Researcher: What surface does this nanobody cover on its target, a polyhydroxyalkanoic acid system family protein from Candidatus Accumulibacter?

The target sequence is: MSDIIIRRQHGKSLAEARASAEHMAAELKEEFDLDYIWIGNVMRFKRPGVAGELSVNDQTVALNIRLGLLLFALKPAIEREIHRFFDENFPS

The starting nanobody is: EVQLVESGGGQVETGGSLRLSCQASGSDFSRYNMAWFRQRPGKEREFVATIFVLRGFKTYGSSVKGRFTISRDNAKSTVYLQMNSLKPEDTAVYYCYAEYVDDNSWGQGTQVTVSS

Predicted starting complex, target first:
């Protein structure tokens, strides 16, 4: 059950899309202290009040995020920032 | 799983102060966002204050902003609620709440009674 779902076509090779996802994750780690690990082409990440997965295949990148009670009230702002990160790292 | 025990409740006169404590055990306290909620007589449980792990950001309910202060001491696994300028409408059971994505816990509550 996800609170935020974003799915986009990336127009890159899988390797390039994986590298873009890694760059986005590094920015999120620095800005929000969001720890992450890769399991194949799925990145799993979490911090207090947030958990999710980012998956990459040959055509799409998909993000699924669950928010805790204390962060749910901030969902519109969080979703807006996530779209900004996606636009920067996966421009159409 | 984290277990939470509140203390420091009691009876106080209008205009007085109390400090509530919430002792955590069973898990690494430092990874949890911590919050206080309260339930006034005949009302639903309502938000009071949160202290986030991320940079220690704090938020407050509008009715307590400027009068209440949340803080935490990770070395003691304790979160505090300093309540100043208390009013009769602050009379409630105060609950501590701990949040991680898959591990959320409530305390049993501590009664605060503010007399006229």
């Amino acid at each position: 059950m996800s609170d935020i779902i974003i799915r986009r076509q990336h127009g890159k090779s899988l390797a390039e899309a994986r590298a873009s996802a890694e760059h986005m994750a590094a920015e999120l780690k620095e800005e929000f202290d969001l720890d992450y690990i890769w399991i194949g082409n799925v990145m799993r990440f979490k911090r207090p009040g947030v958990a999710g997965e980012l998956s990459v295949n040959d055509q799409t990148v998909a993000l699924n995020i669950r928010l805790g009670l204390l962060l749910f009230a901030l969902k519109p702002a969080i979703e807006r920032e996530i779209h900004r990160f996606f636009d920067e790292n996966f421009p159409s | 799983e984290v277990q939470l025990v509140e203390s420091g409740g009691g009876q106080v006169e209008t205009g007085g102060s109390l400090r509530l404590s919430c002792q955590a055990s069973g898990s690494d306290f430092s990874r949890y966002n911590m919050a206080w909620f309260r339930q006034r007589p005949g009302k639903e449980r309502e938000f009071v204050a949160t202290i986030f792990v991320l940079r220690g950001f704090k938020t407050y309910g509008s009715s307590v902003k400027g009068r209440f202060t949340i803080s935490r001491d990770n070395a003691k696994s304790t979160v505090y609620l300093q309540m100043n300028s208390l009013k009769p409408e602050d009379t409630a059971v105060y609950y501590c709440y701990a949040e991680y994505v898959d591990d959320n816990s409530w305390g049993q509550g501590t009664q605060v009674t503010v007399s006229s």

Modeller: It covers a hydrophobic patch formed by target Leu69, Leu70 and Leu71, the Pro48 and Gly49 loop, and nearby Glu31, Phe32 and Arg66. Numbering is sequential along each chain and follows no antibody scheme. All structures and binding outcomes here are computed, not measured.

Researcher: How does Glu99 to Gly, in CDR3, rank against the start, our reference?

Modeller: Below it in predicted binding. Glu99 lies against target Gly49, Gly68 and Leu70 and hydrogen-bonds to the backbone of Leu69 and Leu70. The mutant has no reliable pose, probably because glycine has no side chain to accept those bonds. Glu99 stays.

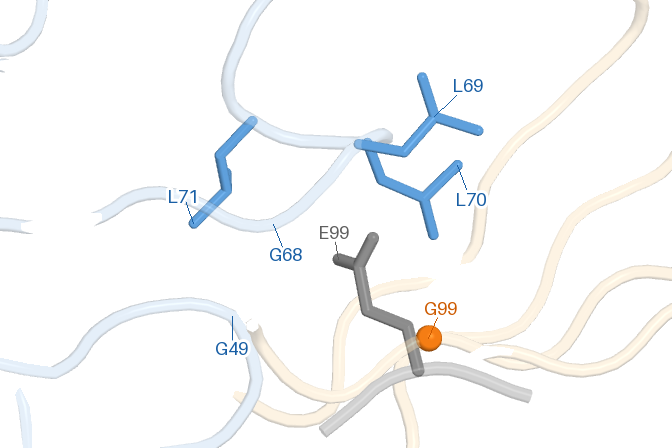
Binder Glu99 to Gly, with the old side chain gray, the new residue orange, and target Gly49 and Gly68 through Leu71 blue. These views use one predicted model apiece and draw its polar contacts as dashes; a bond that most other predictions lack is treated as absent in the text.

Researcher: Does Val101 to Ile, in CDR3, reduce affinity?

Modeller: No, predicted affinity increases. Valine only grazes the target around Gly49, whereas isoleucine rests against target Lys46, Gly49, Val50, Ala51, Arg66 and Leu67. Binder Tyr100 also gains a backbone-to-backbone hydrogen bond with Gly49. The extra carbon seems to fill a gap, and this mutant becomes the reference.

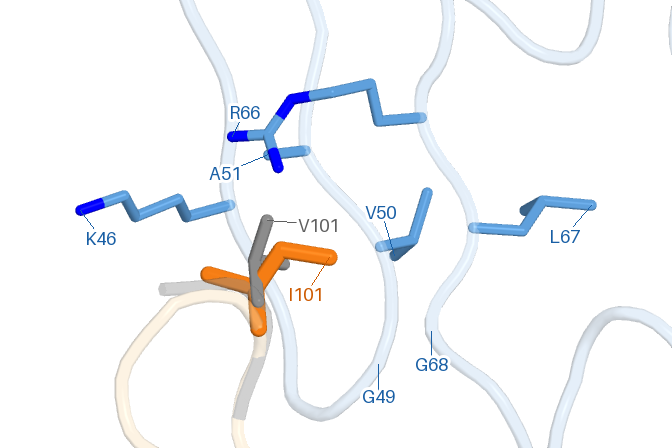
Binder Val101 to Ile, with target Lys46, Gly49, Val50, Ala51, Arg66 and Leu67.

Researcher: Does Tyr97 to Lys, in CDR3, sacrifice binding strength?

Modeller: Yes, the predicted loss is large. Tyrosine lies against target Leu69 and Leu70, and with lysine the binder cannot be placed confidently. A flexible, charged chain is probably a poor cover for leucines.

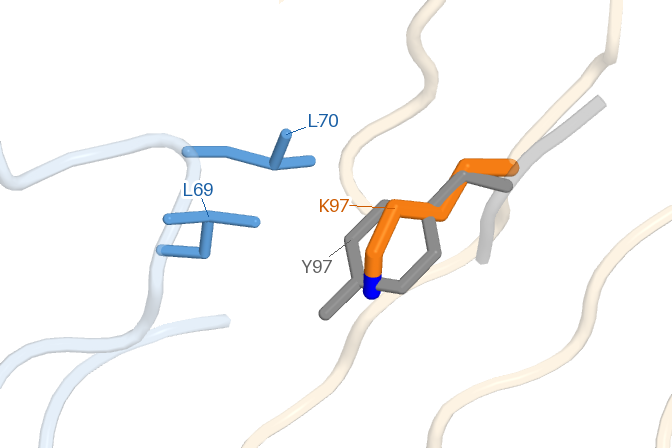
Binder Tyr97 to Lys, with target Leu69 and Leu70.

Researcher: Is Tyr100 to Asp, in CDR3, an improvement or a regression?

Modeller: Neither; it is predicted to perform on par. Tyrosine touches target Lys46, Arg47 and Pro48 and bonds to Gly49 through its backbone. Aspartate holds no lasting contact, which suggests the ring contributes little. The reference stands, as it does after any tie.

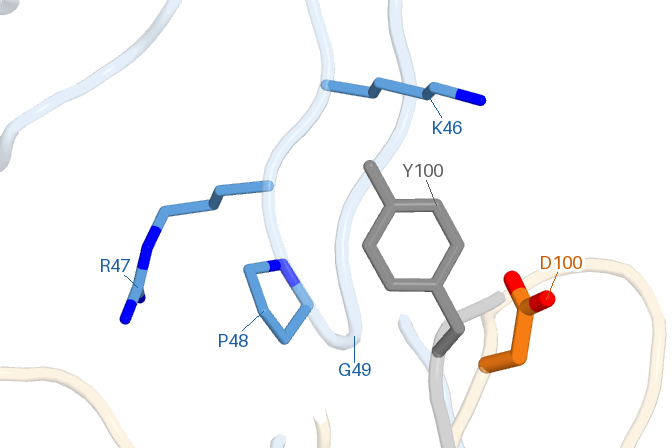
Binder Tyr100 to Asp, with target Lys46 through Gly49.

Researcher: What is the combined effect of Arg31 to Ile and Asn33 to Ile in CDR1, with Phe52 to Tyr and Leu54 to Trp in CDR2?

Modeller: Strongly unfavourable: modelled binding suffers badly, and no dependable pose emerges. In the reference, Arg31 brushes target Pro48, Asn33 hydrogen-bonds to that proline's backbone, Phe52 meets target Leu70 and Leu71, and Leu54 meets target Phe32. A lost bond or crowding could be responsible, but no single edit can be blamed.

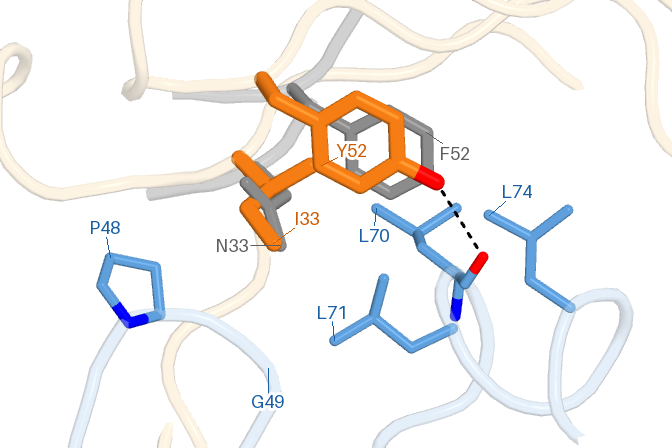
Binder Asn33 to Ile and Phe52 to Tyr, with target Pro48, Gly49, Leu70, Leu71 and Leu74.

Researcher: In what direction, if any, does Tyr100 to Met move binding?

Modeller: Predicted binding stays put. Methionine only skims target Pro48 and Gly49, again suggesting that tyrosine's broader contact is dispensable.

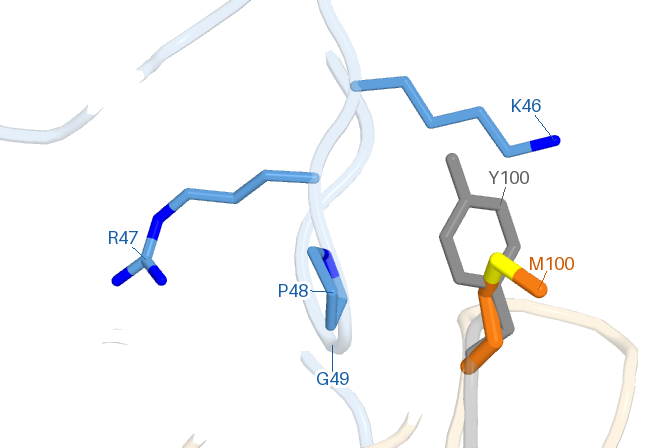
Binder Tyr100 to Met, with target Lys46 through Gly49.

Researcher: Where does Asp103 to Val, in CDR3, rank?

Modeller: Far below the reference in predicted binding. Asp103 has no stable target contact, yet the mutant's pose is uncertain. The contacts don't explain this; branched valine might disturb the loop's shape.

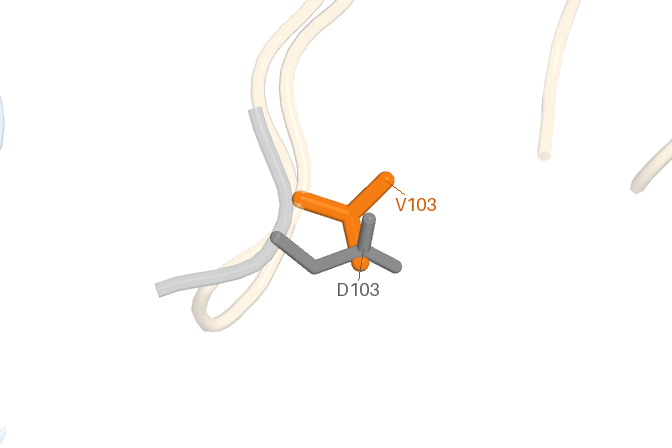
Binder Asp103 to Val, with no target residue near enough to draw.

Researcher: Does Val53 to Phe, in CDR2, reduce affinity?

Modeller: Yes, computed affinity decreases. Valine sits against target Pro48, and the mutant finds no convincing placement. The ring may be too bulky for that space.

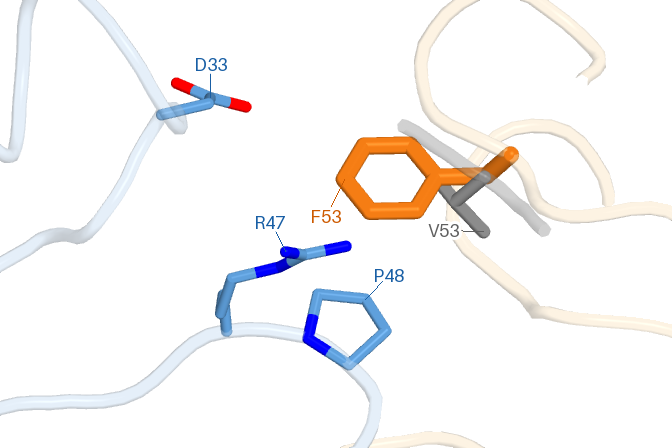
Binder Val53 to Phe, with target Asp33, Arg47 and Pro48.

Researcher: Does Tyr100 to Glu cost binding strength?

Modeller: No, predicted strength improves. Glutamate keeps the backbone bond with target Gly49 and trades the ring's packing for a salt bridge with target Lys46. Since aspartate only ties, reach seems to matter as well as charge. This is the new reference.

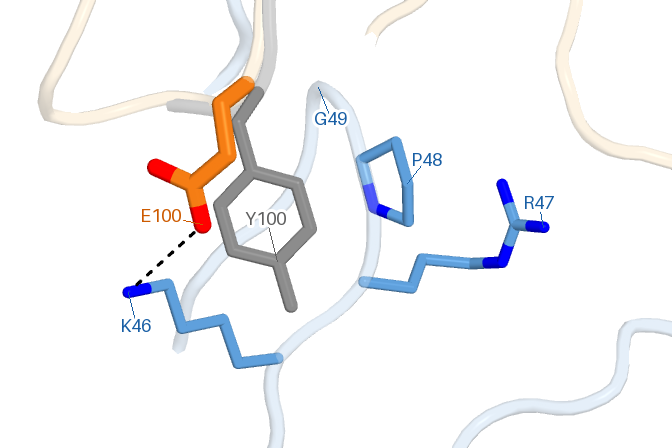
Binder Tyr100 to Glu, with target Lys46 through Gly49.

Researcher: Is Phe57 to Leu, in CDR2, a step forward or back?

Modeller: Neither; modelled binding is on par. Both side chains lack a steady hold on the target.

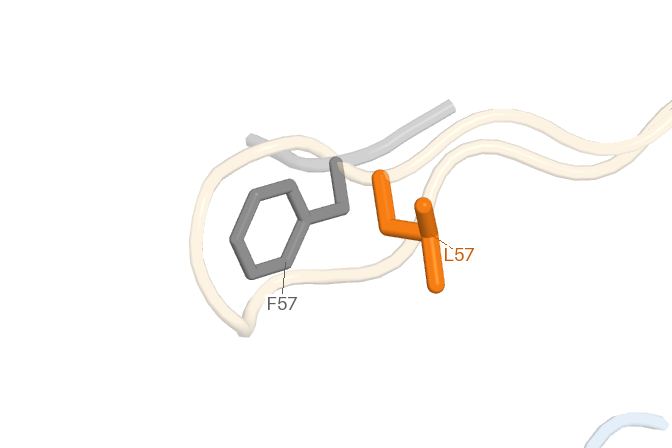
Binder Phe57 to Leu, with no target residue near enough to draw.

Researcher: How would you characterise Lys58 to Arg, also in CDR2?

Modeller: Neutral: expected binding is unaltered. The edit keeps the positive charge, and neither residue consistently engages the target.

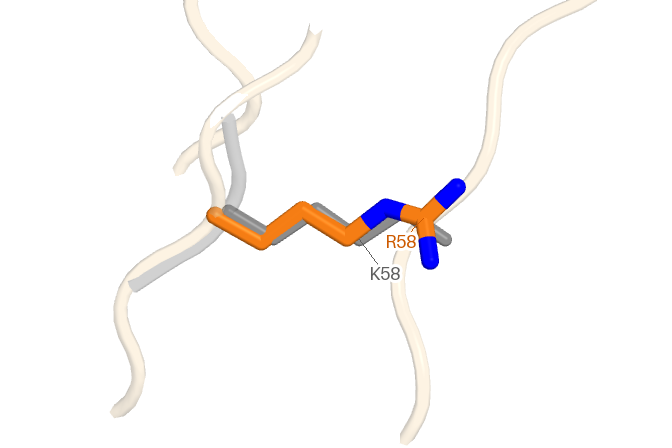
Binder Lys58 to Arg, with no target residue near enough to draw.

Researcher: Which way does binding move with Arg55 to Gly in CDR2, plus Glu100 to Asp, Asp103 to Pro and Asn104 to Asp in CDR3?

Modeller: Upward, in the prediction. Gly55 gives up a hydrogen bond to the backbone of target Glu31. Asp100 loses the Lys46 salt bridge, but touches target Pro48 and hydrogen-bonds to the Gly49 backbone. Positions 103 and 104 make no lasting contact before or after.

Elsewhere, binder Asn33 and Val53 release Pro48, while binder Arg31 gains a salt bridge with target Asp33, a hydrogen bond to that residue's backbone, and another from its own backbone to target Arg47. The loops may settle differently, though no one edit can take the credit. All four enter the reference.

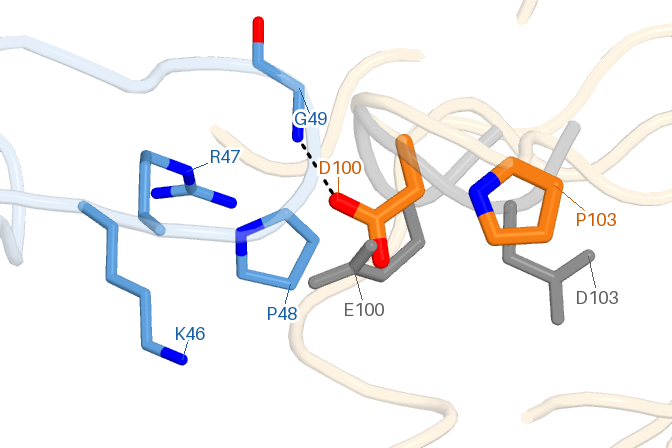
Binder Glu100 to Asp and Asp103 to Pro, with target Lys46 through Gly49.

Researcher: How does Leu54 to Ile, in CDR2, rank?

Modeller: Level with the reference in predicted binding. Either isomer offers a hydrophobic surface to target Phe32. Binder Asp100 slips off target Pro48 at no evident cost.

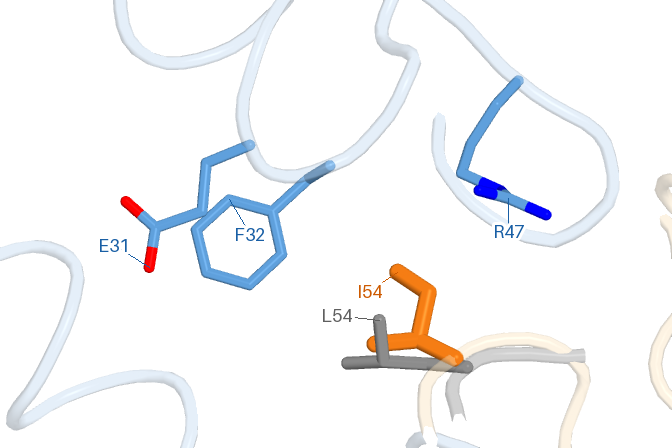
Binder Leu54 to Ile, with target Glu31, Phe32 and Arg47.

Researcher: Does Phe57 to Leu reduce affinity on this reference?

Modeller: No, predicted affinity seems steady. Phenylalanine has no regular contact, and leucine merely grazes target Leu74, apparently too lightly to matter.

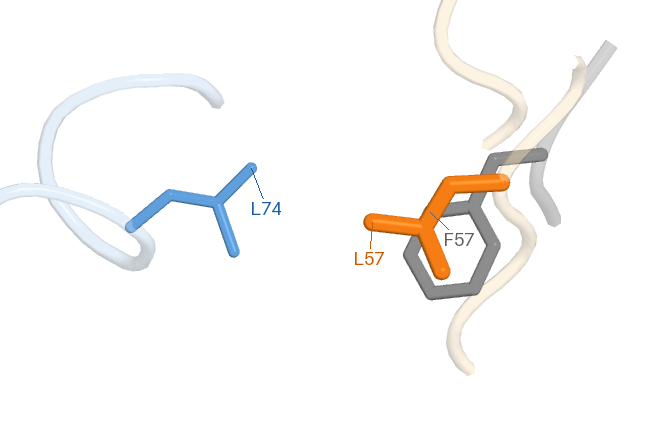
Binder Phe57 to Leu, with target Leu74.

Researcher: Does Arg31 to Asp, in CDR1, sacrifice strength?

Modeller: Yes, predicted strength drops. In the reference, Arg31 forms salt bridges with target Asp33 and Asp35. Aspartate keeps the backbone bond to target Arg47 and the Pro48 contact, but loses the bridges and the bond to the Asp33 backbone. It also sets a negative charge near that acid, which probably repels it.

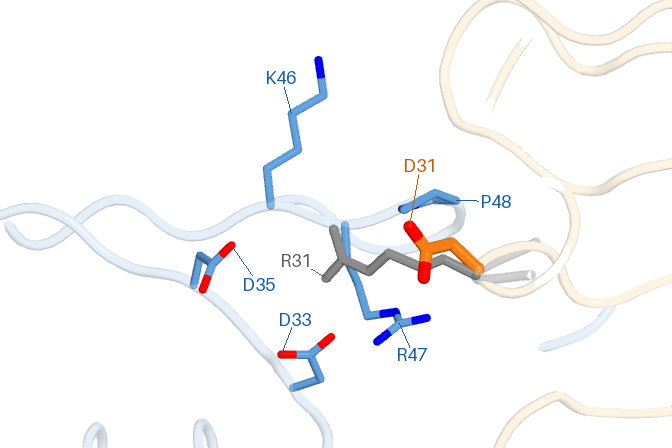
Binder Arg31 to Asp, with target Asp33, Asp35, Arg47 and Pro48.

Researcher: Is Arg31 to Leu an improvement or a regression?

Modeller: A predicted regression. Leucine keeps only the contact with target Pro48, and binder Ile101 loses touch with target Ala51. As an uncharged replacement also falls short, arginine's polar contacts seem valuable in themselves. Arg31 stays.

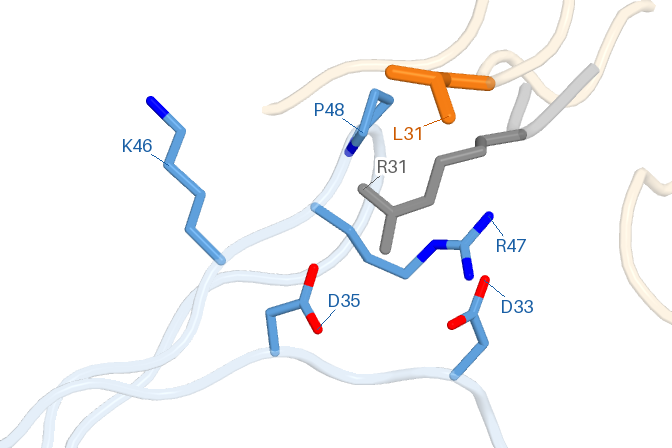
Binder Arg31 to Leu, with target Asp33, Asp35, Arg47 and Pro48.

Researcher: What is the effect of Asp102 to Asn, in CDR3?

Modeller: Neutral: computed binding is about the same. The salt bridge with target Arg66 disappears with nothing in its place, and binder Ile101 again leaves Ala51. That bridge may add little, as is common where water competes for the charges.

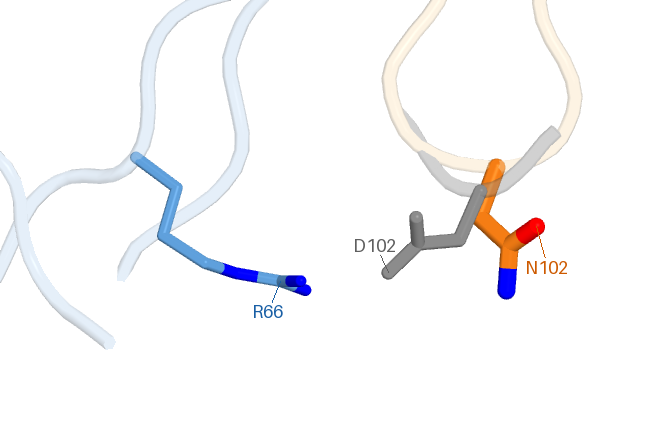
Binder Asp102 to Asn, with target Arg66.

Researcher: In what direction, if any, does Tyr97 to Thr move binding?

Modeller: Downward, as modelled. Threonine does not maintain tyrosine's contacts with target Leu69 and Leu70, and binder Asp100 loses its hold on Pro48 and Gly49. Together with the lysine mutant, this suggests that the leucines need a broad, largely nonpolar partner. Tyr97 stays.

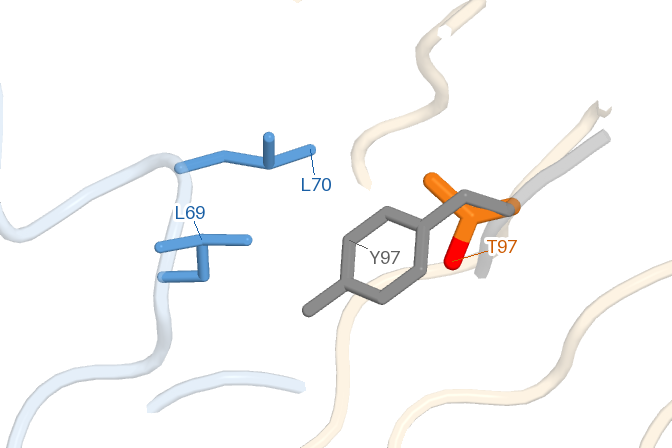
Binder Tyr97 to Thr, with target Leu69 and Leu70.

Researcher: Which design is best overall?

Modeller: The one that differs from the start by Arg55 to Gly, Tyr100 to Asp, Val101 to Ile, Asp103 to Pro and Asn104 to Asp. Its predicted binding is far better than the start's, with a confidently modelled interface.

Its sequence is: EVQLVESGGGQVETGGSLRLSCQASGSDFSRYNMAWFRQRPGKEREFVATIFVLGGFKTYGSSVKGRFTISRDNAKSTVYLQMNSLKPEDTAVYYCYAEDIDPDSWGQGTQVTVSS

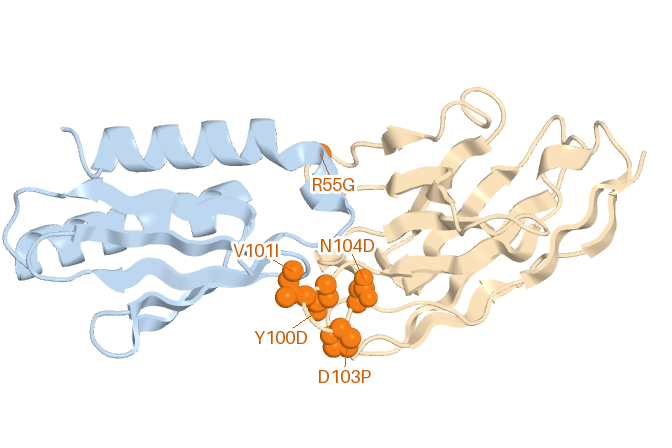
The whole final complex, with the target pale blue, the binder pale orange and side chains that differ from the start as orange spheres.

Researcher: What does this target want from a binder?

Modeller: The predictions favor a hydrophobic cover over target Leu69 to Leu71, with an aromatic ring at binder position 97 and Glu99 bonding to the patch's backbone. Binder Ala35, Phe37, Thr50 and Phe52 complete the cover, though none is tested alone. They also favor isoleucine at 101 against the target strands, arginine at 31 facing target Asp33 and Asp35, and leucine or isoleucine at 54 against target Phe32.

Binder position 100 is tolerant: glutamate helps as a single edit, apparently by reaching target Lys46, yet the best design carries aspartate. Positions 57, 58 and 102 accept the modest changes tried.

The predictions argue against stripping the side chain from 99, putting lysine or threonine at 97, making 31 acidic or aliphatic, and enlarging 53 to phenylalanine. They also disfavor valine at 103, where the best design has proline, so even a loop position without steady target contact needs care.